# A Nanobody Against a Bacterial Guanylate Cyclase Domain-Containing Protein

## The starting interface

The starting design is a 115-residue nanobody that sits across helix and strand residues of its target, a bacterial guanylate cyclase domain-containing protein. Nothing here is measured in a laboratory: every structure and every outcome is a computed prediction.

Target sequence: MTEQVLKRKLAAILSADVEGYSRLMSDDEESTIRTLTIYRSAMTTLIQQHRGRVVDAPGDNLLAEFTSAVDAITGAVEIQRELAEKNAELSGERKMHLRIGVNVGDVVEEEDRIYGDGVNIAARIQEAAESGSVFVKRTKW

Starting nanobody: QVQLQESGGGLVQAGGSLRLSCAASGSISSIYIMTWYRQAPGKQREWVATMDSDGATGYASSVEGRFTLSRDNAKNTVYLQMNSLKPEDTAVYYCNLLQGVGSYWGQGTQVTVSS

Co-folded model of the target and the binder:
């Protein structure tokens, strides 16, 4: 007998923001907005390529969910690599460095939806990450 | 509650191979993530490869195609097969286990690739 209304699986929440965003905006608002738009578009593409989904992107923040923790970690690392390449085209003061956190936890999956409180936790983790790196933590949701 | 032991490092010529092991002891969950990182002197720690308890794997672009993860569930051990080694692969390799709310690290194993 196979029944399965709810599955528990290992999933992840990715959270990113820009280091020193206020300073970048104060120095050159137009350039900062242009760079953020380009970088967020690249991030969204990479997240989708790793089977993730952006769930919110307020201000300089970006929040994504993944049904696979491996995909989230791999995607986060690929984002940092691609953004480092894009930063090479900018002068040092205009470079935009991201802090990315990946919070991994148990979630309950119903069809293609994910339930859990990991989203709030991932946002707090990104504040501790070093610029240009990925911080990974496992939390029980 | 969980202890990790890396092994298999050593000195090898460029183009050679090594297999690293990360053996876990203690209470091992059926749901976990095992990750290899490496750190060369004077550099930041670098992600190398990740495997979850379902067997899904991911690799850094610098090692993809050359490094392969595998595991032996009976021994609670994850392996990193490293082929076509380059001097740039020289580092201390660390394994990390995430399960429950815990993050566990081994002490590292040195890999040195001579030209």

Residues are numbered sequentially along each chain, not by an antibody scheme. In the binder's CDR1 loop, I31 rests on target L10 and makes a backbone hydrogen bond to target R138, while I33 lies against a hydrophobic patch formed by target L10, A69, I73 and V104. In CDR2, D52 and A56 cover target V70, and in CDR3, V101 meets target K140. The framework also takes part: W47 lies along the target's helical residues I73, T74 and V77, and Q44 hydrogen-bonds to target E130.

Each step applies one or more mutations to the running best, which is initially this design.

## The three CDR loops

Step 1. If Y32P/M51L/G100I is introduced, the predicted verdict for binding is impairment. All three binder residues start at the margin of the interface: Y32 grazes target L10 and R138, M51 grazes V70, and G100 grazes R138 and T139. The mutant cannot be placed reliably on the target. Proline restricts the backbone and replacing glycine removes flexibility, so altered loop shapes are a possible cause.

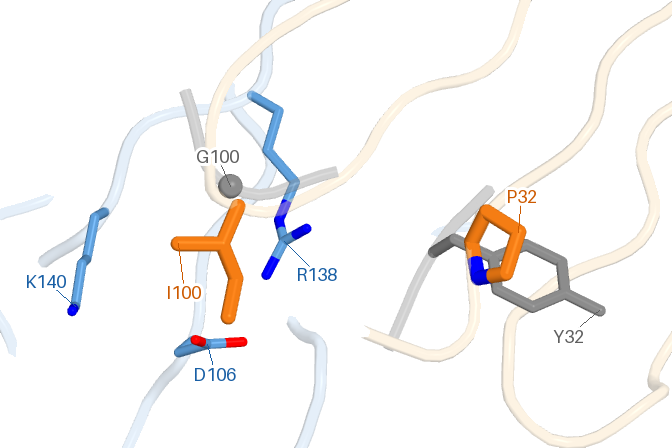
G100I and Y32P are overlaid on the earlier pose, with old side chains in gray, new ones in orange, and target D106, R138 and K140 in blue. The close-ups each come from a single predicted structure, whose polar contacts are dashed; some don't hold up in repeat predictions, and the text doesn't count them.

Step 2. The I33F/L98M/G100Y mutant is expected to bind less avidly than the running best. Binder I33 occupies the hydrophobic patch, whereas L98 and G100 only skim the surface around target R138. No dependable pose emerges for the mutant. The added aromatic rings may crowd the interface, but the effects of the three mutations cannot be separated.

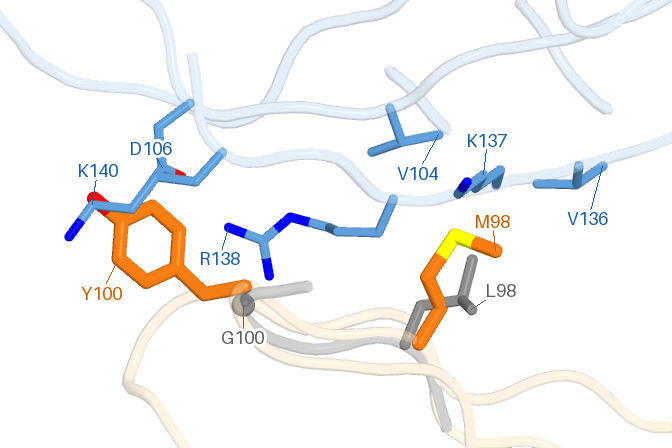
G100Y and L98M are overlaid on the earlier pose near target V136, K137 and R138.

Step 3. Binding after I31V/D52N is predicted to be weaker. Both mutations look conservative: valine shortens the side chain resting on target L10, and asparagine removes the charge from the residue covering target V70. Yet the mutant's placement is uncertain, and either change could be responsible. The starting design remains the running best.

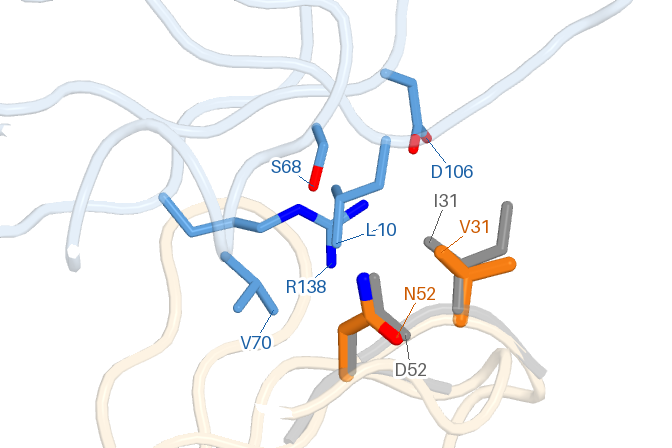
I31V and D52N are overlaid on the earlier pose near target L10, V70 and R138.

## Around target R138

Step 4. If Q99V is introduced, the computed verdict is improvement. Binder residue 99 only brushes target R138 before and after, so its own contacts do not explain the gain. Its neighbors do sit differently in the new model, where L98 packs against R138 and G100 makes a backbone hydrogen bond to it. Valine may therefore help indirectly, by influencing the shape of CDR3. Q99V is carried forward.

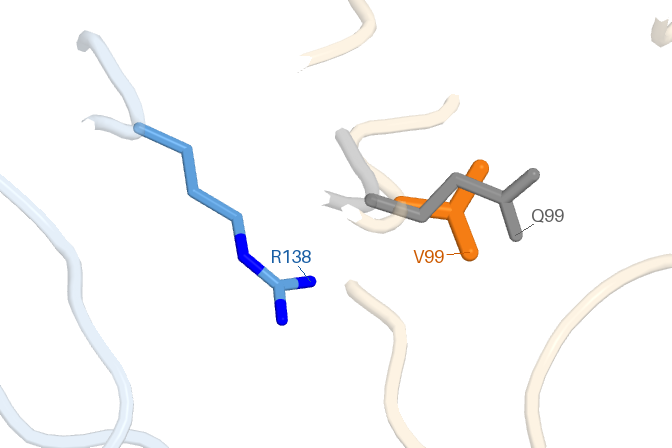
Q99V is shown beside target R138.

Step 5. The D52S/G100A mutant is predicted to bind far less avidly than the running best. Serine offers less surface to target V70 than aspartate does, and alanine adds a methyl group where the binder's backbone bonds to target R138. Either could disturb the fit, but there is no trustworthy pose to show which does.

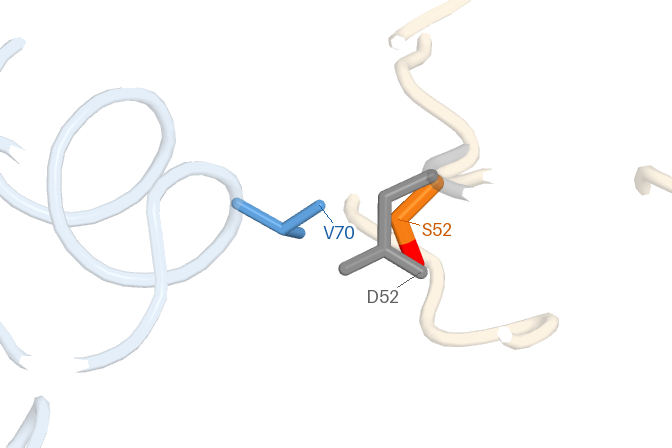
D52S is overlaid on the earlier pose beside target V70.

Step 6. Modelled binding after I31L/G58F/G100P is much weaker. Leucine changes the branching against target L10, and phenylalanine puts a ring where binder G58 lightly touched target V70 and T74. Proline removes the backbone NH and constrains the residue that bonded to target R138. Each is a plausible source of strain in a mutant that finds no clear placement.

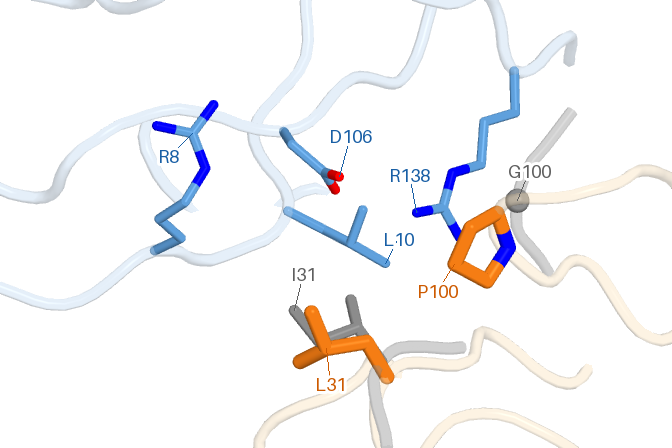
G100P and I31L are overlaid on the earlier pose near target R8, L10, D106 and R138.

Step 7. If Y32N/V99Q is introduced, the prediction is severe impairment. Binder Y32 and V99 both make only glancing contact with target R138, and the mutant has no reliable pose. Undoing the gain of step 4 probably accounts for part of the loss, and removing the tyrosine ring may add to it.

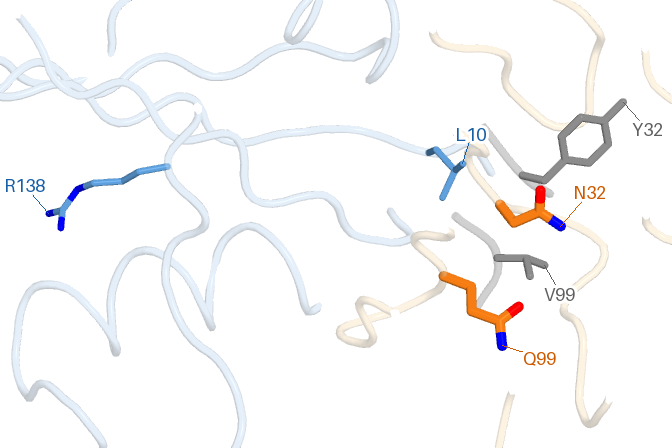
Y32N and V99Q are shown with target L10 and R138.

Step 8. The I31F/L98Q/V101T mutant is expected to bind much less avidly than the running best. The original side chains pack against target L10, R138 and K140, respectively, and their replacements cannot be located with confidence. Arginine and lysine have long hydrocarbon stems, which may suit leucine and valine better than polar substitutes, although the bulk of F31 could equally be the problem.

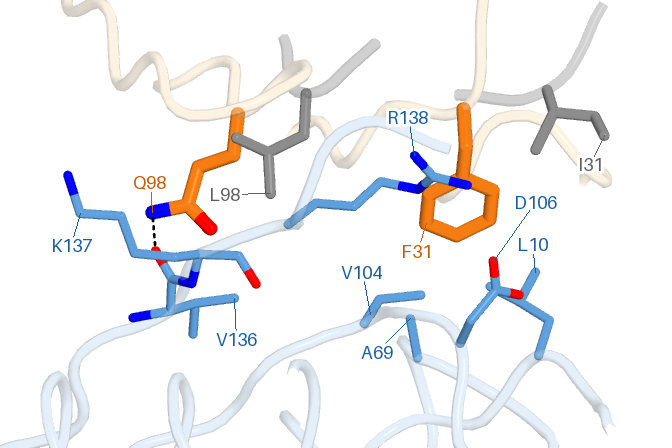
I31F and L98Q are shown with target residues including L10, V104 and R138.

## CDR2 and its surroundings

Step 9. Binding after Y32W/M51W is computed to be far weaker. Binder Y32 lies at the edge of target L10 and R138, and M51 at the edge of V70. Light contact need not mean that there is room to fill. The tryptophans yield no convincing pose, perhaps because they upset the nanobody's own packing.

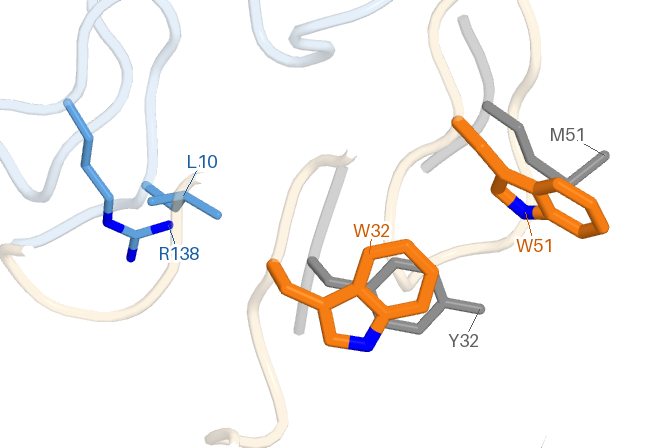
Y32W and M51W are shown with target L10 and R138.

Step 10. If T50S is introduced, the predicted verdict is a large impairment. Here the cause is isolated to the removal of one methyl group, which leaves the complex without a dependable pose. Binder T50 only grazes target V70 and I73, so direct contact does not explain the size of the effect. Its branched side chain may support the local strand or nearby binder residues such as W47.

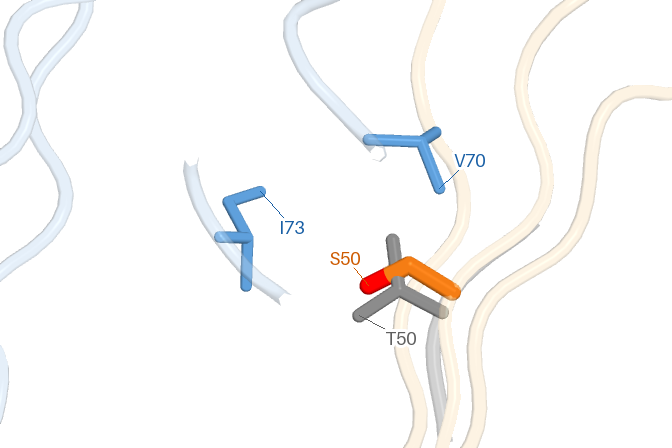
T50S is shown beside target V70 and I73.

Step 11. The D54W/G100D mutant is predicted to bind more avidly than the running best. Binder D54 had no consistent partner, whereas W54 spreads its ring over target R8, K9 and L10. D100 gives up glycine's backbone hydrogen bond and only brushes target R138, though its negative charge may complement the arginine. Elsewhere, binder Q44 loses its bond to target E130, and binder V101 leaves target K140.

New packing, charge attraction or both could outweigh those losses. The result also shows that position 100 need not be glycine. Both mutations join Q99V in the running best.

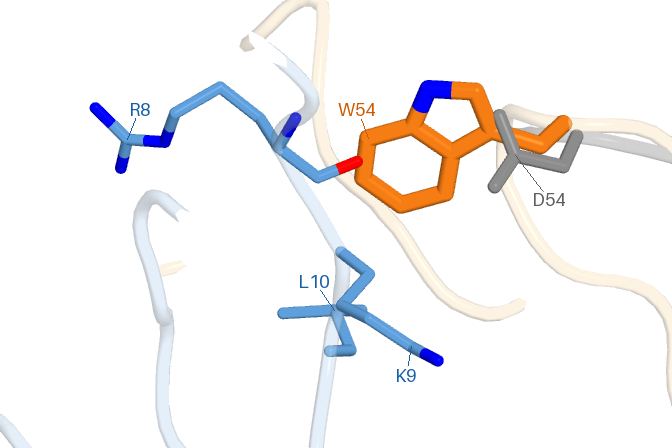
D54W is shown with target R8, K9 and L10.

## CDR1 and the neighboring loops

Step 12. Predicted binding after I31N/I33L/W54D is stronger. Binder N31 keeps the packing on target L10 and the backbone bond to R138. Where isoleucine merely leaned on target R8, asparagine hydrogen-bonds to its backbone, a natural role for an amide beside a strand. Binder L33 retains target L10 and V104 and exchanges I73 for A69.

Restoring D54 surrenders the tryptophan's contacts, and binder A56 eases away from target V70. The CDR1 pair probably supplies the gain, though neither member is tested alone, and W54 is evidently dispensable in this setting. All three mutations are carried forward.

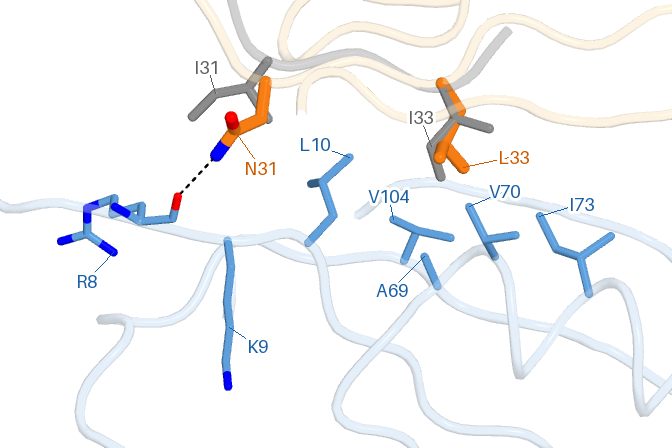
I31N and I33L are shown with target residues including R8, L10, A69 and V104.

Step 13. If Y32N/A56F/V101T is introduced, the modelled verdict is severe impairment. Binder Y32 and A56 touch the target only lightly, and V101 now has no stable contact, so lost contacts explain little. Phenylalanine may be too large beside target V70, or the other mutations may unsettle their loops. The mutant's pose is too uncertain to decide.

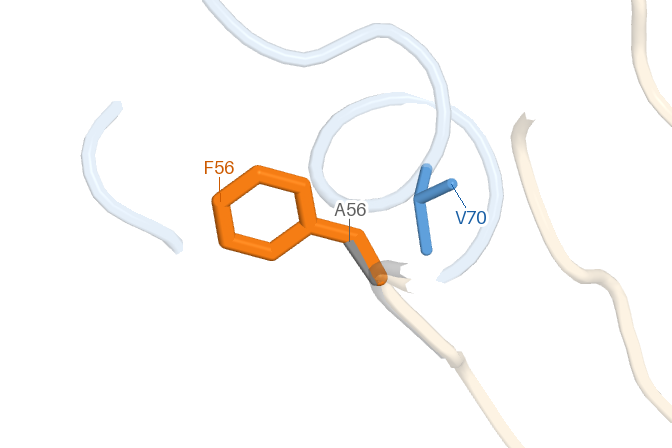
A56F is overlaid on the earlier pose beside target V70.

Step 14. The V99W mutant is expected to bind about as well as the running best. Tryptophan, like valine, only skims target R138. Binder V101 regains target K140 while binder L33 loses target V104, changes that may offset each other. Position 99 thus accepts hydrophobic side chains of very different sizes, and with no clear gain, V99 stays.

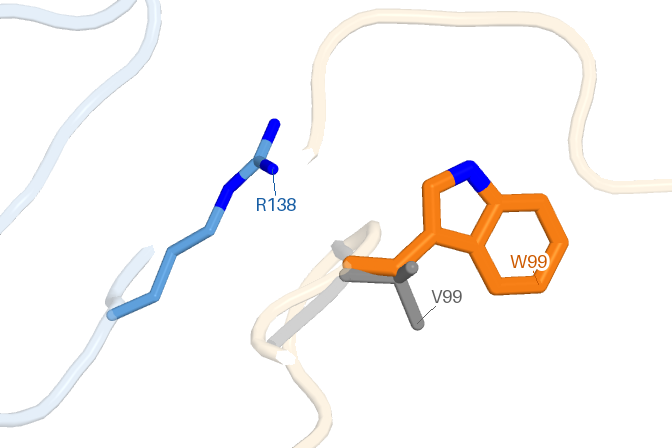
V99W is shown beside target R138.

Step 15. Binding after N31I/L33N is predicted to be far weaker. Isoleucine cannot make the side-chain hydrogen bond to the backbone of target R8, and N33 would put a polar amide among target L10, A69 and V104, whose side chains cannot satisfy it. Both may contribute. No reliable pose results, and the running best is unchanged.

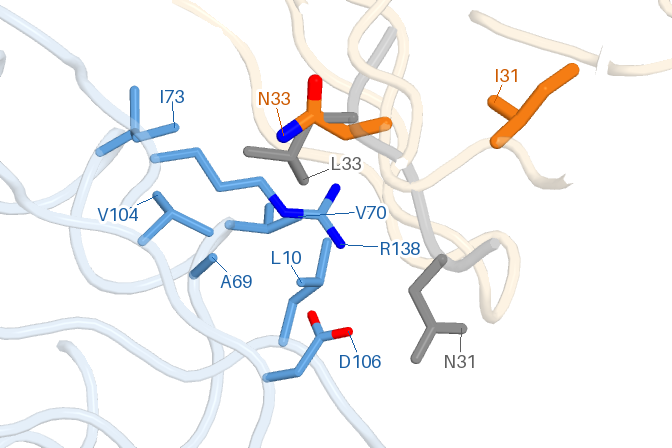
L33N and N31I are overlaid on the earlier pose near target L10, A69, V104 and R138.

## The interface as a whole

The overall best is the design from step 12, which differs from the start by I31N/I33L/Q99V/G100D. It is predicted to bind far better than the starting design, with a confidently modelled interface.

Final nanobody: QVQLQESGGGLVQAGGSLRLSCAASGSISSNYLMTWYRQAPGKQREWVATMDSDGATGYASSVEGRFTLSRDNAKNTVYLQMNSLKPEDTAVYYCNLLVDVGSYWGQGTQVTVSS

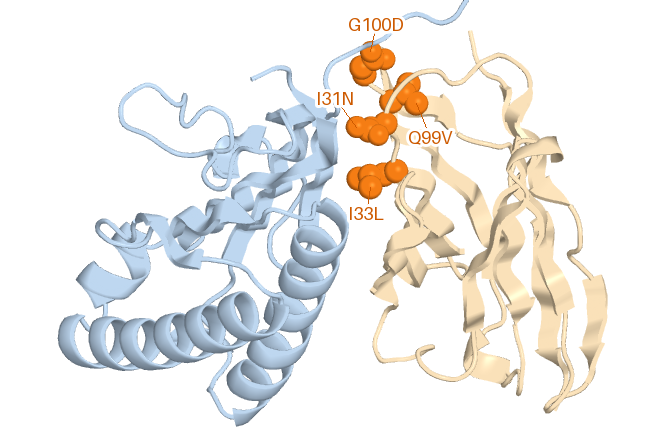
The final complex is shown with the target in pale blue, the binder in pale orange, and side chains that differ from the start as orange spheres.

The predictions favor a CDR1 that combines a small hydrogen-bonding side chain, N31, at the backbone of target R8 with an aliphatic one, L33, on target L10, A69 and V104. Along the target's helical surface, the favored design keeps aromatic W47 on I73, T74 and V77, D52 on V70, and polar S61 bonded to R81, although W47 and S61 are never varied. Near target R138, it uses L98 for packing, a hydrophobic residue at 99 and aspartate at 100.

The clearest warning is to keep binder T50, where even serine is strongly disfavored. With less certainty, because these mutations come in combinations, the predictions also argue against aromatic rings at binder positions 31, 33, 51, 56 and 58, polar residues at 33 and 98, proline at 100, and replacing Y32 or D52.